The target was molybdopterin-guanine dinucleotide biosynthesis protein B from Bacillus: MDKPFIFQITGYQNSGKTTYLNKLLTILARQNVRTVTLKHHGHGGKPNVVEDADSACHIASGAAASLVEGGGRLLLQTENIAWTLEEEINLLTLLRPELILIEGHKHEHFPKLVFLRDRNDVHLLSDLKNIIAVIYQNQEPEEVVNLFPVFHRNDPASIAWVLNYIMSQVIKK

The starting binder was a nanobody, numbered here sequentially along its chain: QVQLQESGGGLVQAGGSLRLSCAASGSIDNNYYKTWYRQAPGKQREWVATMEPDSSASYASSVEGRFTLSRDNAKNTVYLQMNSLKPEDTAVYYCNLVYGLGQYWGQGTQVTVSS

The two are predicted to dock like this:
């Protein structure tokens, strides 16, 4: 069983991570790369759910988990179960992905992009591991331009660069 | 393989205008990011403006409000209208296309803004 390549998109809230991740997904789909995503809900509390979905109703009635499927769609909801990142990755590998894109979990060890909103975020570059490239929003982090590939978040050269990196790792597997 | 040809550069007085064109040898609509970069002597190449596949445009802060991207899909051409030019806009301007994993570059066109 081939293991997927795991890659992280990291940075603080409102740094542009989600928009960028969606751009990558659009292109990866056109390249027929079987990609799944995992997101850490970093605000505390629970992710939002569709309240009138069958799975939400099963959970509200006391089920520990509910799986509803049909028409090529599957919805799994669990409640009051503590998940480790390893368990979440293992669940997703049942789908036999070539690539897992993780939004968040910035202190984990996987290769990652780091998004900087402004100079206040530059400490992430010394705090985080396995940084592959840096994406900035406002001011270019001059002190690190010789250490990492650095791109403005609207510069699509980053997209080509990052995708070529990802594909090189997916193919190696 | 797409080939790009820039044109429209030249010498202009500060406050003046130029329109750069980038003609492609093949279709460039739909899934291409269409981008202009510039490189001043002795400096690294910098991002100037990008038109995304959905036709939305974004601009570097140094040019926003003065430069405008447009395209003509029938001619496979991207334009950069540059108004209120300043001496710091002096650079070689490069047209770039990004399509999935690929990048395509033109040869560049010189823009010189005299004070």
């Amino acid at each position: 069983m081939d293991k997927p390549f795991i890659f992280q998109i990291t940075g603080y809230q409102n740094s542009g991570k989600t928009t960028y991740l969606n751009k990558l997904l659009t292109i990866l789909a056109r390249q027929n790369v079987r990609t799944v995503t995992l997101k850490h809900h970093g605000h505390g509390g629970k992710p939002n759910v569709v309240e009138d979905a069958d799975s939400a109703c099963h959970i509200a009635s006391g089920a520990a988990a509910s799986l509803v499927e049909g028409g090529g769609r599957l919805l799994l909801q669990t409640e009051n179960i503590a998940w480790t990142l390893e368990e979440e990755i293992n669940l997703l590998t049942l789908l036999r992905p070539e690539l897992i894109l993780i939004e968040g979990h910035k202190h984990e060890h996987f290769p990652k992009l780091v998004f900087l909103r402004d100079r206040n975020d530059v400490h992430l570059l010394s705090d985080l591991k396995n940084i592959i490239a840096v994406i900035y929003q406002n001011q270019e982090p001059e002190e690190v331009v010789n250490l990492f590939p650095v791109f403005h978040r609207n510069d699509p050269a980053s997209i080509a660069w990052v995708l070529n990196y990802i594909m090189s790792q997916v193919i190696k597997k | 393989q797409v080939q790009l040809q820039e044109s429209g550069g030249g010498l202009v007085q500060a406050g003046g205008s130029l329109r750069l064109s980038c003609a492609a040898s093949g279709s460039i609509d739909n899934n291409y990011y269409k981008t202009w970069y510039r490189q001043a002597p002795g400096k690294q190449r910098e991002w100037v403006a990008t038109m995304e596949p959905d036709s939305s445009a974004s601009y570097a802060s140094s040019v926003e409000g003065r430069f405008t991207l447009s395209r003509d899909n029938a001619k496979n051409t991207v334009y950069l209208q540059m108004n209120s030019l300043k001496p710091e806009d002096t650079a070689v301007y490069y047209c770039n296309l990004v399509y999935g994993l690929g990048q395509y570059w033109g040869q560049g066109t010189q823009v010189t803004v005299s004070s």

The site was mostly helical. One stretch of the target supplied Lys23, Thr26, Ile27, Arg30 and Gln31, while another ran from the loop residues Asn154 and Asp155 through Pro156 to Met167. At the outset, the binder's Tyr33, Thr35, Thr50 and Val98 gathered around the target's Pro156, and its framework residues Tyr37 and Trp47 met the adjoining loop. Every structure and binding effect I describe was predicted by computation, not measured.

## Variant 1: positions 33 and 35

We begin in the binder's CDR1, with tyrosine 33 to threonine and threonine 35 to leucine. The calculation strongly disfavored the pair relative to the starting design, our first baseline. Tyr33 had covered the target's Pro156 and Ile159, with Thr35 also against Pro156. The variant could not be placed reliably, so neither mutation could be singled out.

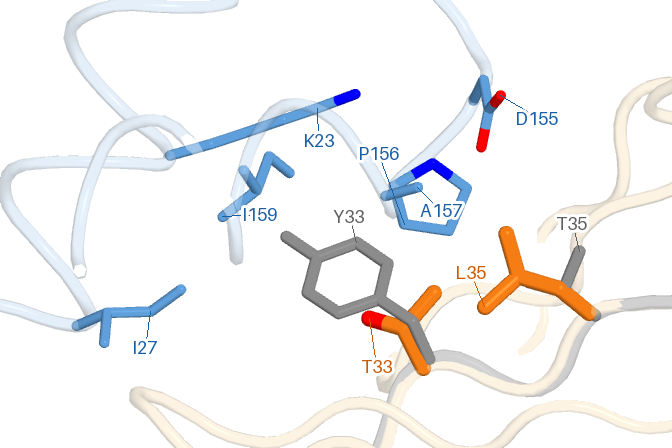
Tyrosine 33 to threonine and threonine 35 to leucine, laid onto the earlier pose near the target's Pro156 and Ile159, with old side chains gray, new ones orange and target residues blue. These views use one predicted model apiece and draw its polar contacts as dashes; the description keeps to bonds found in a majority of the models.

## Variant 2: position 101

Leucine 101 to isoleucine, in CDR3, ranked about level with the baseline. Leucine had touched the target's Leu163, Asn164 and Met167. Isoleucine kept only the Leu163 packing and the backbone hydrogen bond to Asn164, which apparently sufficed. Leucine stayed.

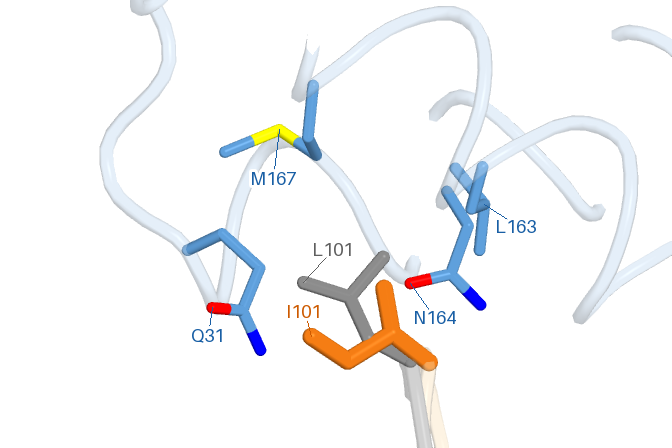
Leucine 101 to isoleucine, beside the target's Leu163, Asn164 and Met167.

## Variant 3: positions 35 and 100

With threonine 35 to isoleucine and glycine 100 to tryptophan, the design was far less likely to bind, by the model. Thr35 had rested on the target's Pro156, and Gly100 in CDR3 had grazed Ile27, Ala160 and Leu163. No trustworthy arrangement emerged. Both mutations added bulk, so crowding at either position was a possible cause.

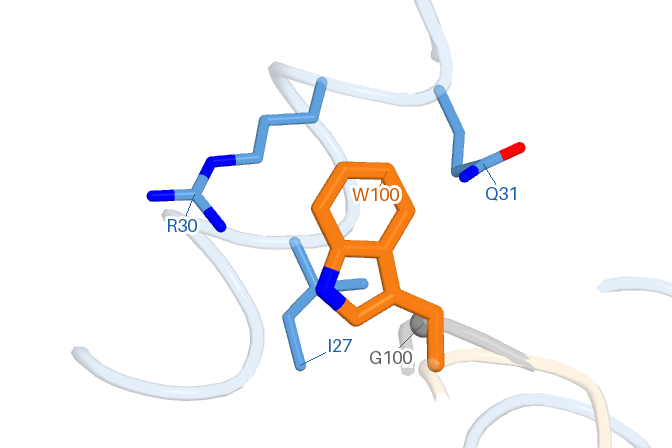
Glycine 100 to tryptophan, near the target's Ile27, Arg30 and Gln31.

## Variant 4: positions 33 and 50

Tyrosine 33 to aspartate, together with threonine 50 to glutamine in CDR2, was far inferior by the score. Both original residues had lain against the target's Pro156, and the new complex was too uncertain to interpret. A charge and a longer polar side chain may have suited that nonpolar surface poorly.

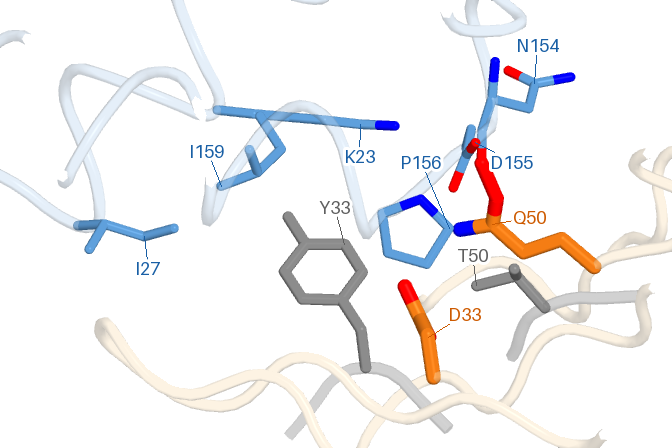
Tyrosine 33 to aspartate and threonine 50 to glutamine, around the target's Asn154, Pro156 and Ile159.

## Variant 5: position 58

Serine 58 to threonine, in CDR2, left the ranking essentially unchanged. Either residue leaned on the target's Asn154, so the extra methyl group seemed to be tolerated without adding anything. Serine remained.

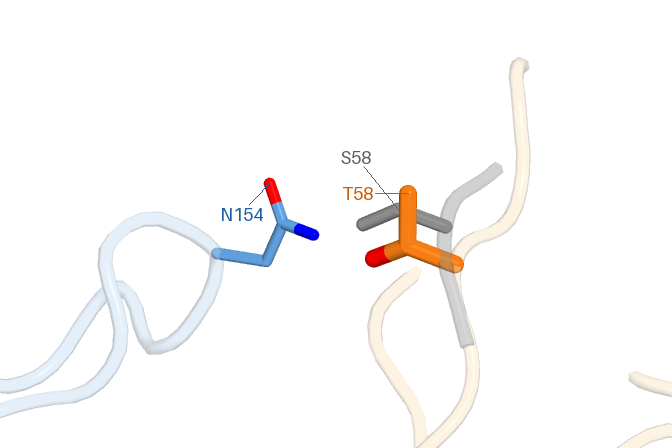
Serine 58 to threonine, next to the target's Asn154.

## Variant 6: position 100

The calculation favored glycine 100 to aspartate. Where glycine had only skimmed the target, aspartate lay against Ile27, formed a salt bridge with Arg30 and hydrogen-bonded to Gln31. A short, negative side chain plausibly complemented this positive, polar part of the helix. Asp100 was carried into the new baseline.

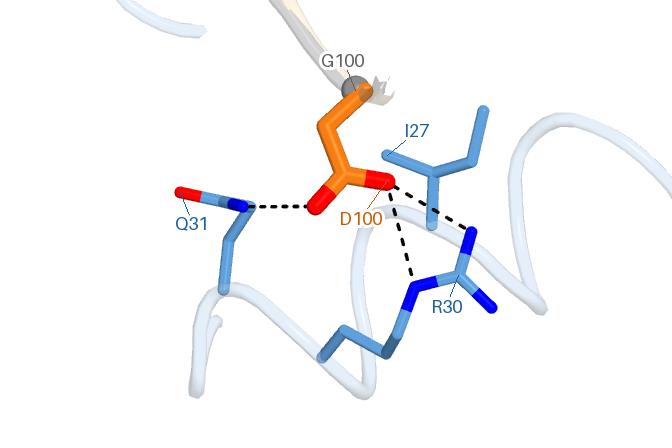
Glycine 100 to aspartate, facing the target's Ile27, Arg30 and Gln31.

## Variant 7: position 100

Aspartate 100 to glutamine ranked worse than that baseline. Glutamine preserved the contact with the target's Ile27 and the hydrogen bond to Gln31, but being neutral, it could not form the salt bridge with Arg30. That suggested the charge itself mattered, and aspartate stayed.

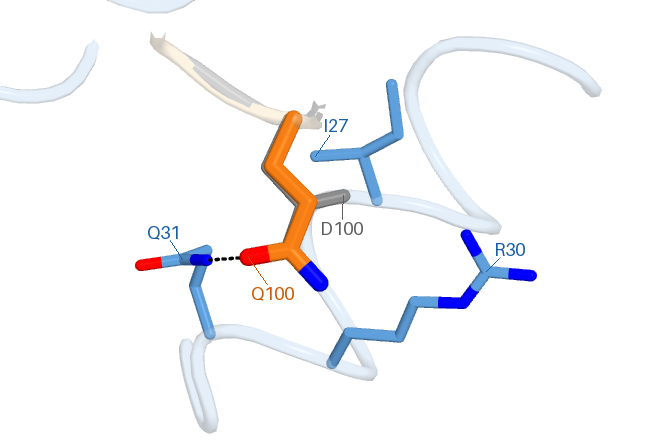
Aspartate 100 to glutamine, with the target's Ile27, Arg30 and Gln31.

## Variant 8: position 33

Back in CDR1, tyrosine 33 to lysine was heavily disfavored by the calculation. The ring's contacts with the target's Pro156 and Ile159 gave way to a positive charge near the target's Lys23. The binder also lost its Glu52 salt bridge to Lys23 and its Leu101 backbone hydrogen bond to Asn164. Repulsion probably compounded the loss of packing.

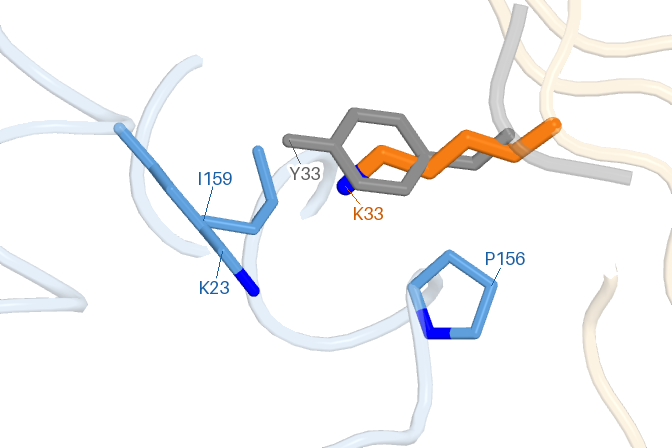
Tyrosine 33 to lysine, near the target's Lys23, Pro156 and Ile159.

## Variant 9: position 31

Asparagine 31 to alanine, also in CDR1, ranked far worse. Asn31 had hydrogen-bonded to the target's Arg30 in the starting design but only brushed it in this baseline. Even so, the alanine variant could not be positioned with confidence. So faint a contact did not explain so large a drop.

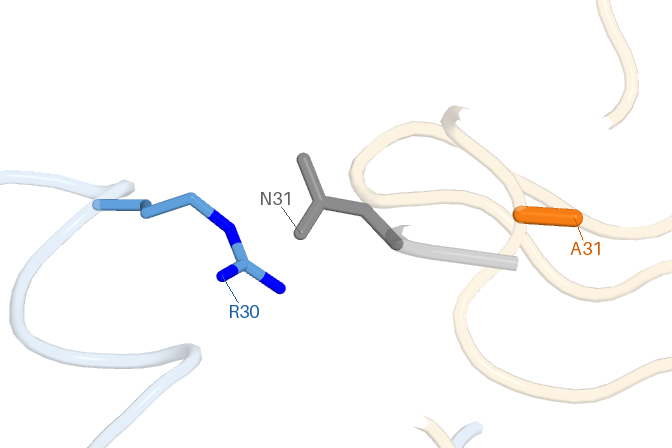
Asparagine 31 to alanine, laid onto the earlier pose beside the target's Arg30.

## Variant 10: positions 33 and 52

Combining tyrosine 33 to tryptophan with glutamate 52 to glutamine gave a design inferior by the score. Tryptophan still covered the target's Pro156 but traded Ile159 for Ile27. In CDR2, the salt bridge to the target's Lys23 dwindled to glancing contacts with Lys23 and Asn154. Either the altered ring or the missing charge could have been responsible.

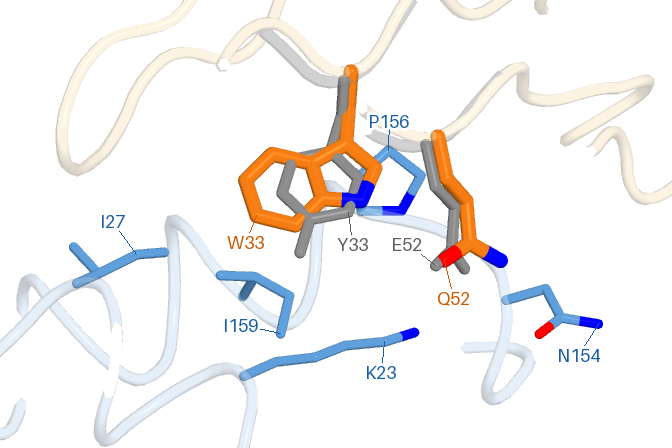
Tyrosine 33 to tryptophan and glutamate 52 to glutamine, among the target's Lys23, Ile27, Pro156 and Ile159.

## Variant 11: position 50

On its own, threonine 50 to phenylalanine made binding much less likely, by the model. In this baseline, Thr50 touched the target's Pro156 and hydrogen-bonded to the backbone of Asn154. The variant yielded no dependable complex. Phenylalanine lacked the hydroxyl for that bond and may have been too large for the space.

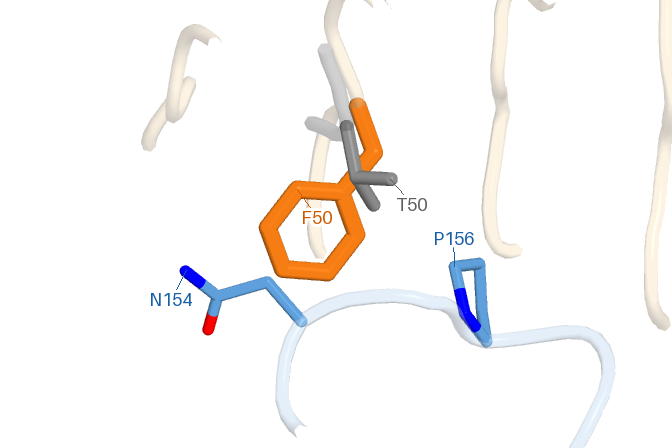
Threonine 50 to phenylalanine, by the target's Asn154 and Pro156.

## Variant 12: positions 29 and 55

Aspartate 29 to asparagine in CDR1, with serine 55 to glycine in CDR2, ranked much the same as the baseline. Neither position held a lasting contact with the target before or after, consistent with the flat result. Neither mutation was kept.

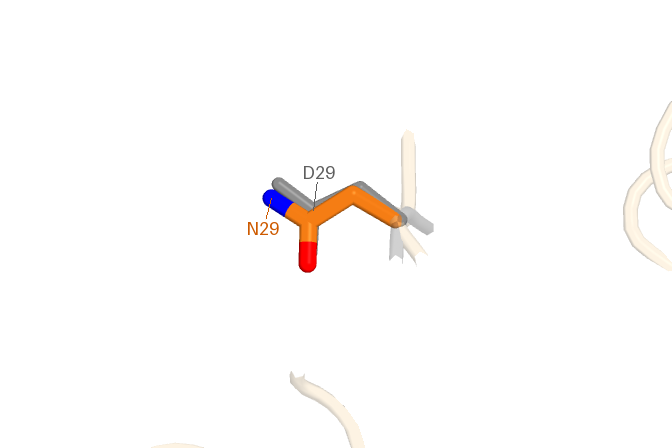
Aspartate 29 to asparagine, with no target residue close enough to be drawn.

## Variant 13: positions 50 and 101

The pairing of threonine 50 to alanine and leucine 101 to histidine was markedly inferior by the score. Alanine still reached the target's Pro156 but lost the hydrogen bond to Asn154. Histidine held on to Leu163 and Asn164, backbone hydrogen bond included, while giving up leucine's contacts with Gln31 and Met167. The binder's Thr35 also left Pro156. The missing hydroxyl and the more polar ring were both plausible causes.

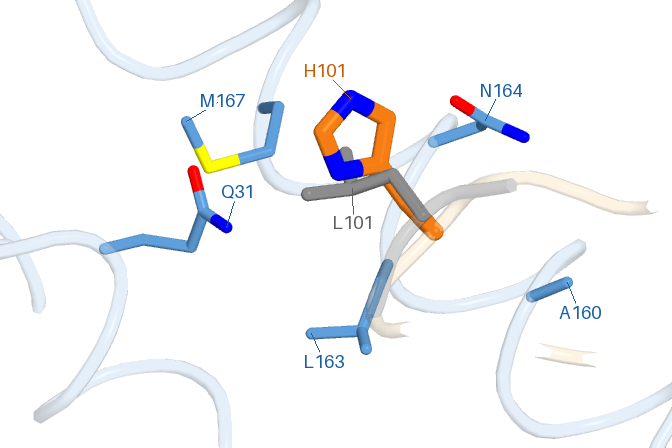
Leucine 101 to histidine, near the target's Gln31, Leu163, Asn164 and Met167.

## Variant 14: positions 31 and 34

Asparagine 31 to tyrosine and lysine 34 to methionine, both in CDR1, were together favored by the calculation. Tyrosine lay against the target's Thr26 and Arg30, which asparagine had scarcely reached, while position 34 had no persistent target contact in either form.

The interface also shifted elsewhere. The binder's Asp29 gained a salt bridge with Arg30, Tyr33 reached Lys23, and Val98 reached Ala160. Meanwhile, Trp47 lost its packing against the target's His152, Asp100 against Ile27, and Leu101 against Asn164. The added ring was a tempting explanation, but Met34 could have acted indirectly. Both mutations entered the baseline.

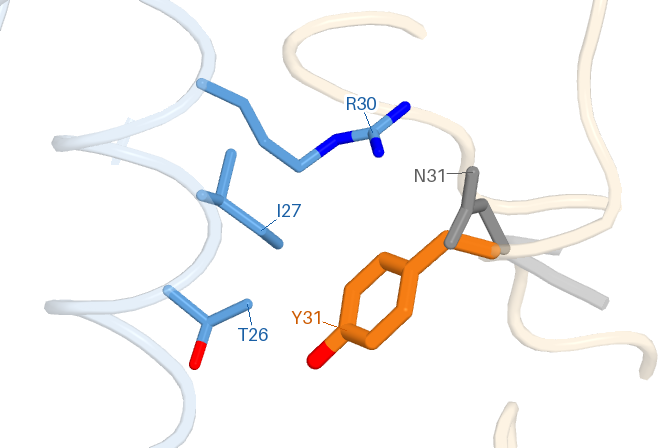
Asparagine 31 to tyrosine, alongside the target's Thr26, Ile27 and Arg30.

## Variant 15: positions 58 and 100

Serine 58 to glycine plus aspartate 100 to serine was less likely to bind, by the model. Glycine gave up the contact with the target's Asn154. Ser100 still hydrogen-bonded to Gln31 but lost the packing against it and the salt bridge with Arg30, and the binder's Tyr99 lost its hydrogen bond to that arginine. This echoed the glutamine result, although position 58 may have contributed.

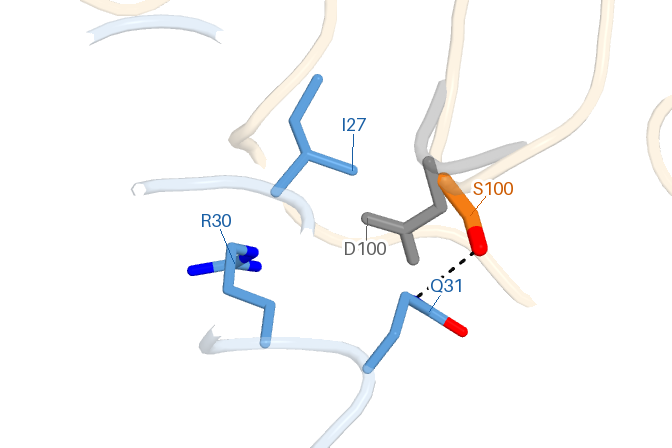
Aspartate 100 to serine, opposite the target's Ile27, Arg30 and Gln31.

## Variant 16: position 33

Tyrosine 33 to leucine ranked far worse. Tyrosine had spanned the target's Lys23, Pro156 and Ile159, whereas leucine reached only Pro156, and the binder's Trp47 lost its contact with Asp155. Hydrophobicity alone seemed insufficient without tyrosine's reach and shape.

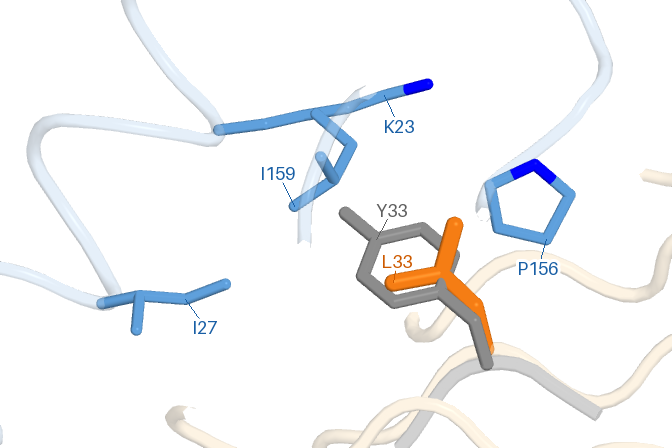
Tyrosine 33 to leucine, near the target's Lys23, Pro156 and Ile159.

## The design and its target

The best design overall was variant 14: QVQLQESGGGLVQAGGSLRLSCAASGSIDNYYYMTWYRQAPGKQREWVATMEPDSSASYASSVEGRFTLSRDNAKNTVYLQMNSLKPEDTAVYYCNLVYDLGQYWGQGTQVTVSS

It carried Tyr31, Met34 and Asp100, ranked far better than the start, and had a confidently predicted interface.

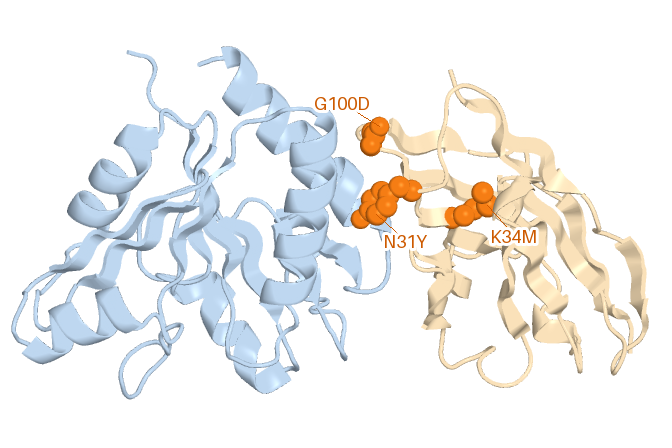
The whole final complex, with the target pale blue, the binder pale orange and side chains that differ from the start as orange spheres.

So what did this target want? Around its Pro156, the predictions favored the binder's Tyr33 and small hydroxyl-bearing Thr50, with Val98 alongside. Every variant replacing either of the first two fared worse, as did both paired variants that enlarged Thr35. At the target's Arg30 and Gln31, they favored a negative Asp100, supported by Asp29 and Tyr99, and Tyr31 when introduced with Met34.

Against the target's Leu163, the binder's position 101 accepted leucine or isoleucine, and against Asn154, position 58 accepted serine or threonine. The binder's Glu52 paired with Lys23, and Tyr37 and Trp47 held the loop around Asp155, though none was tested alone.

The predictions argued against a positive charge near the target's Lys23 and, on the binder, against leucine at 33, a bulky ring at 50, alanine at 31 and a neutral residue at 100.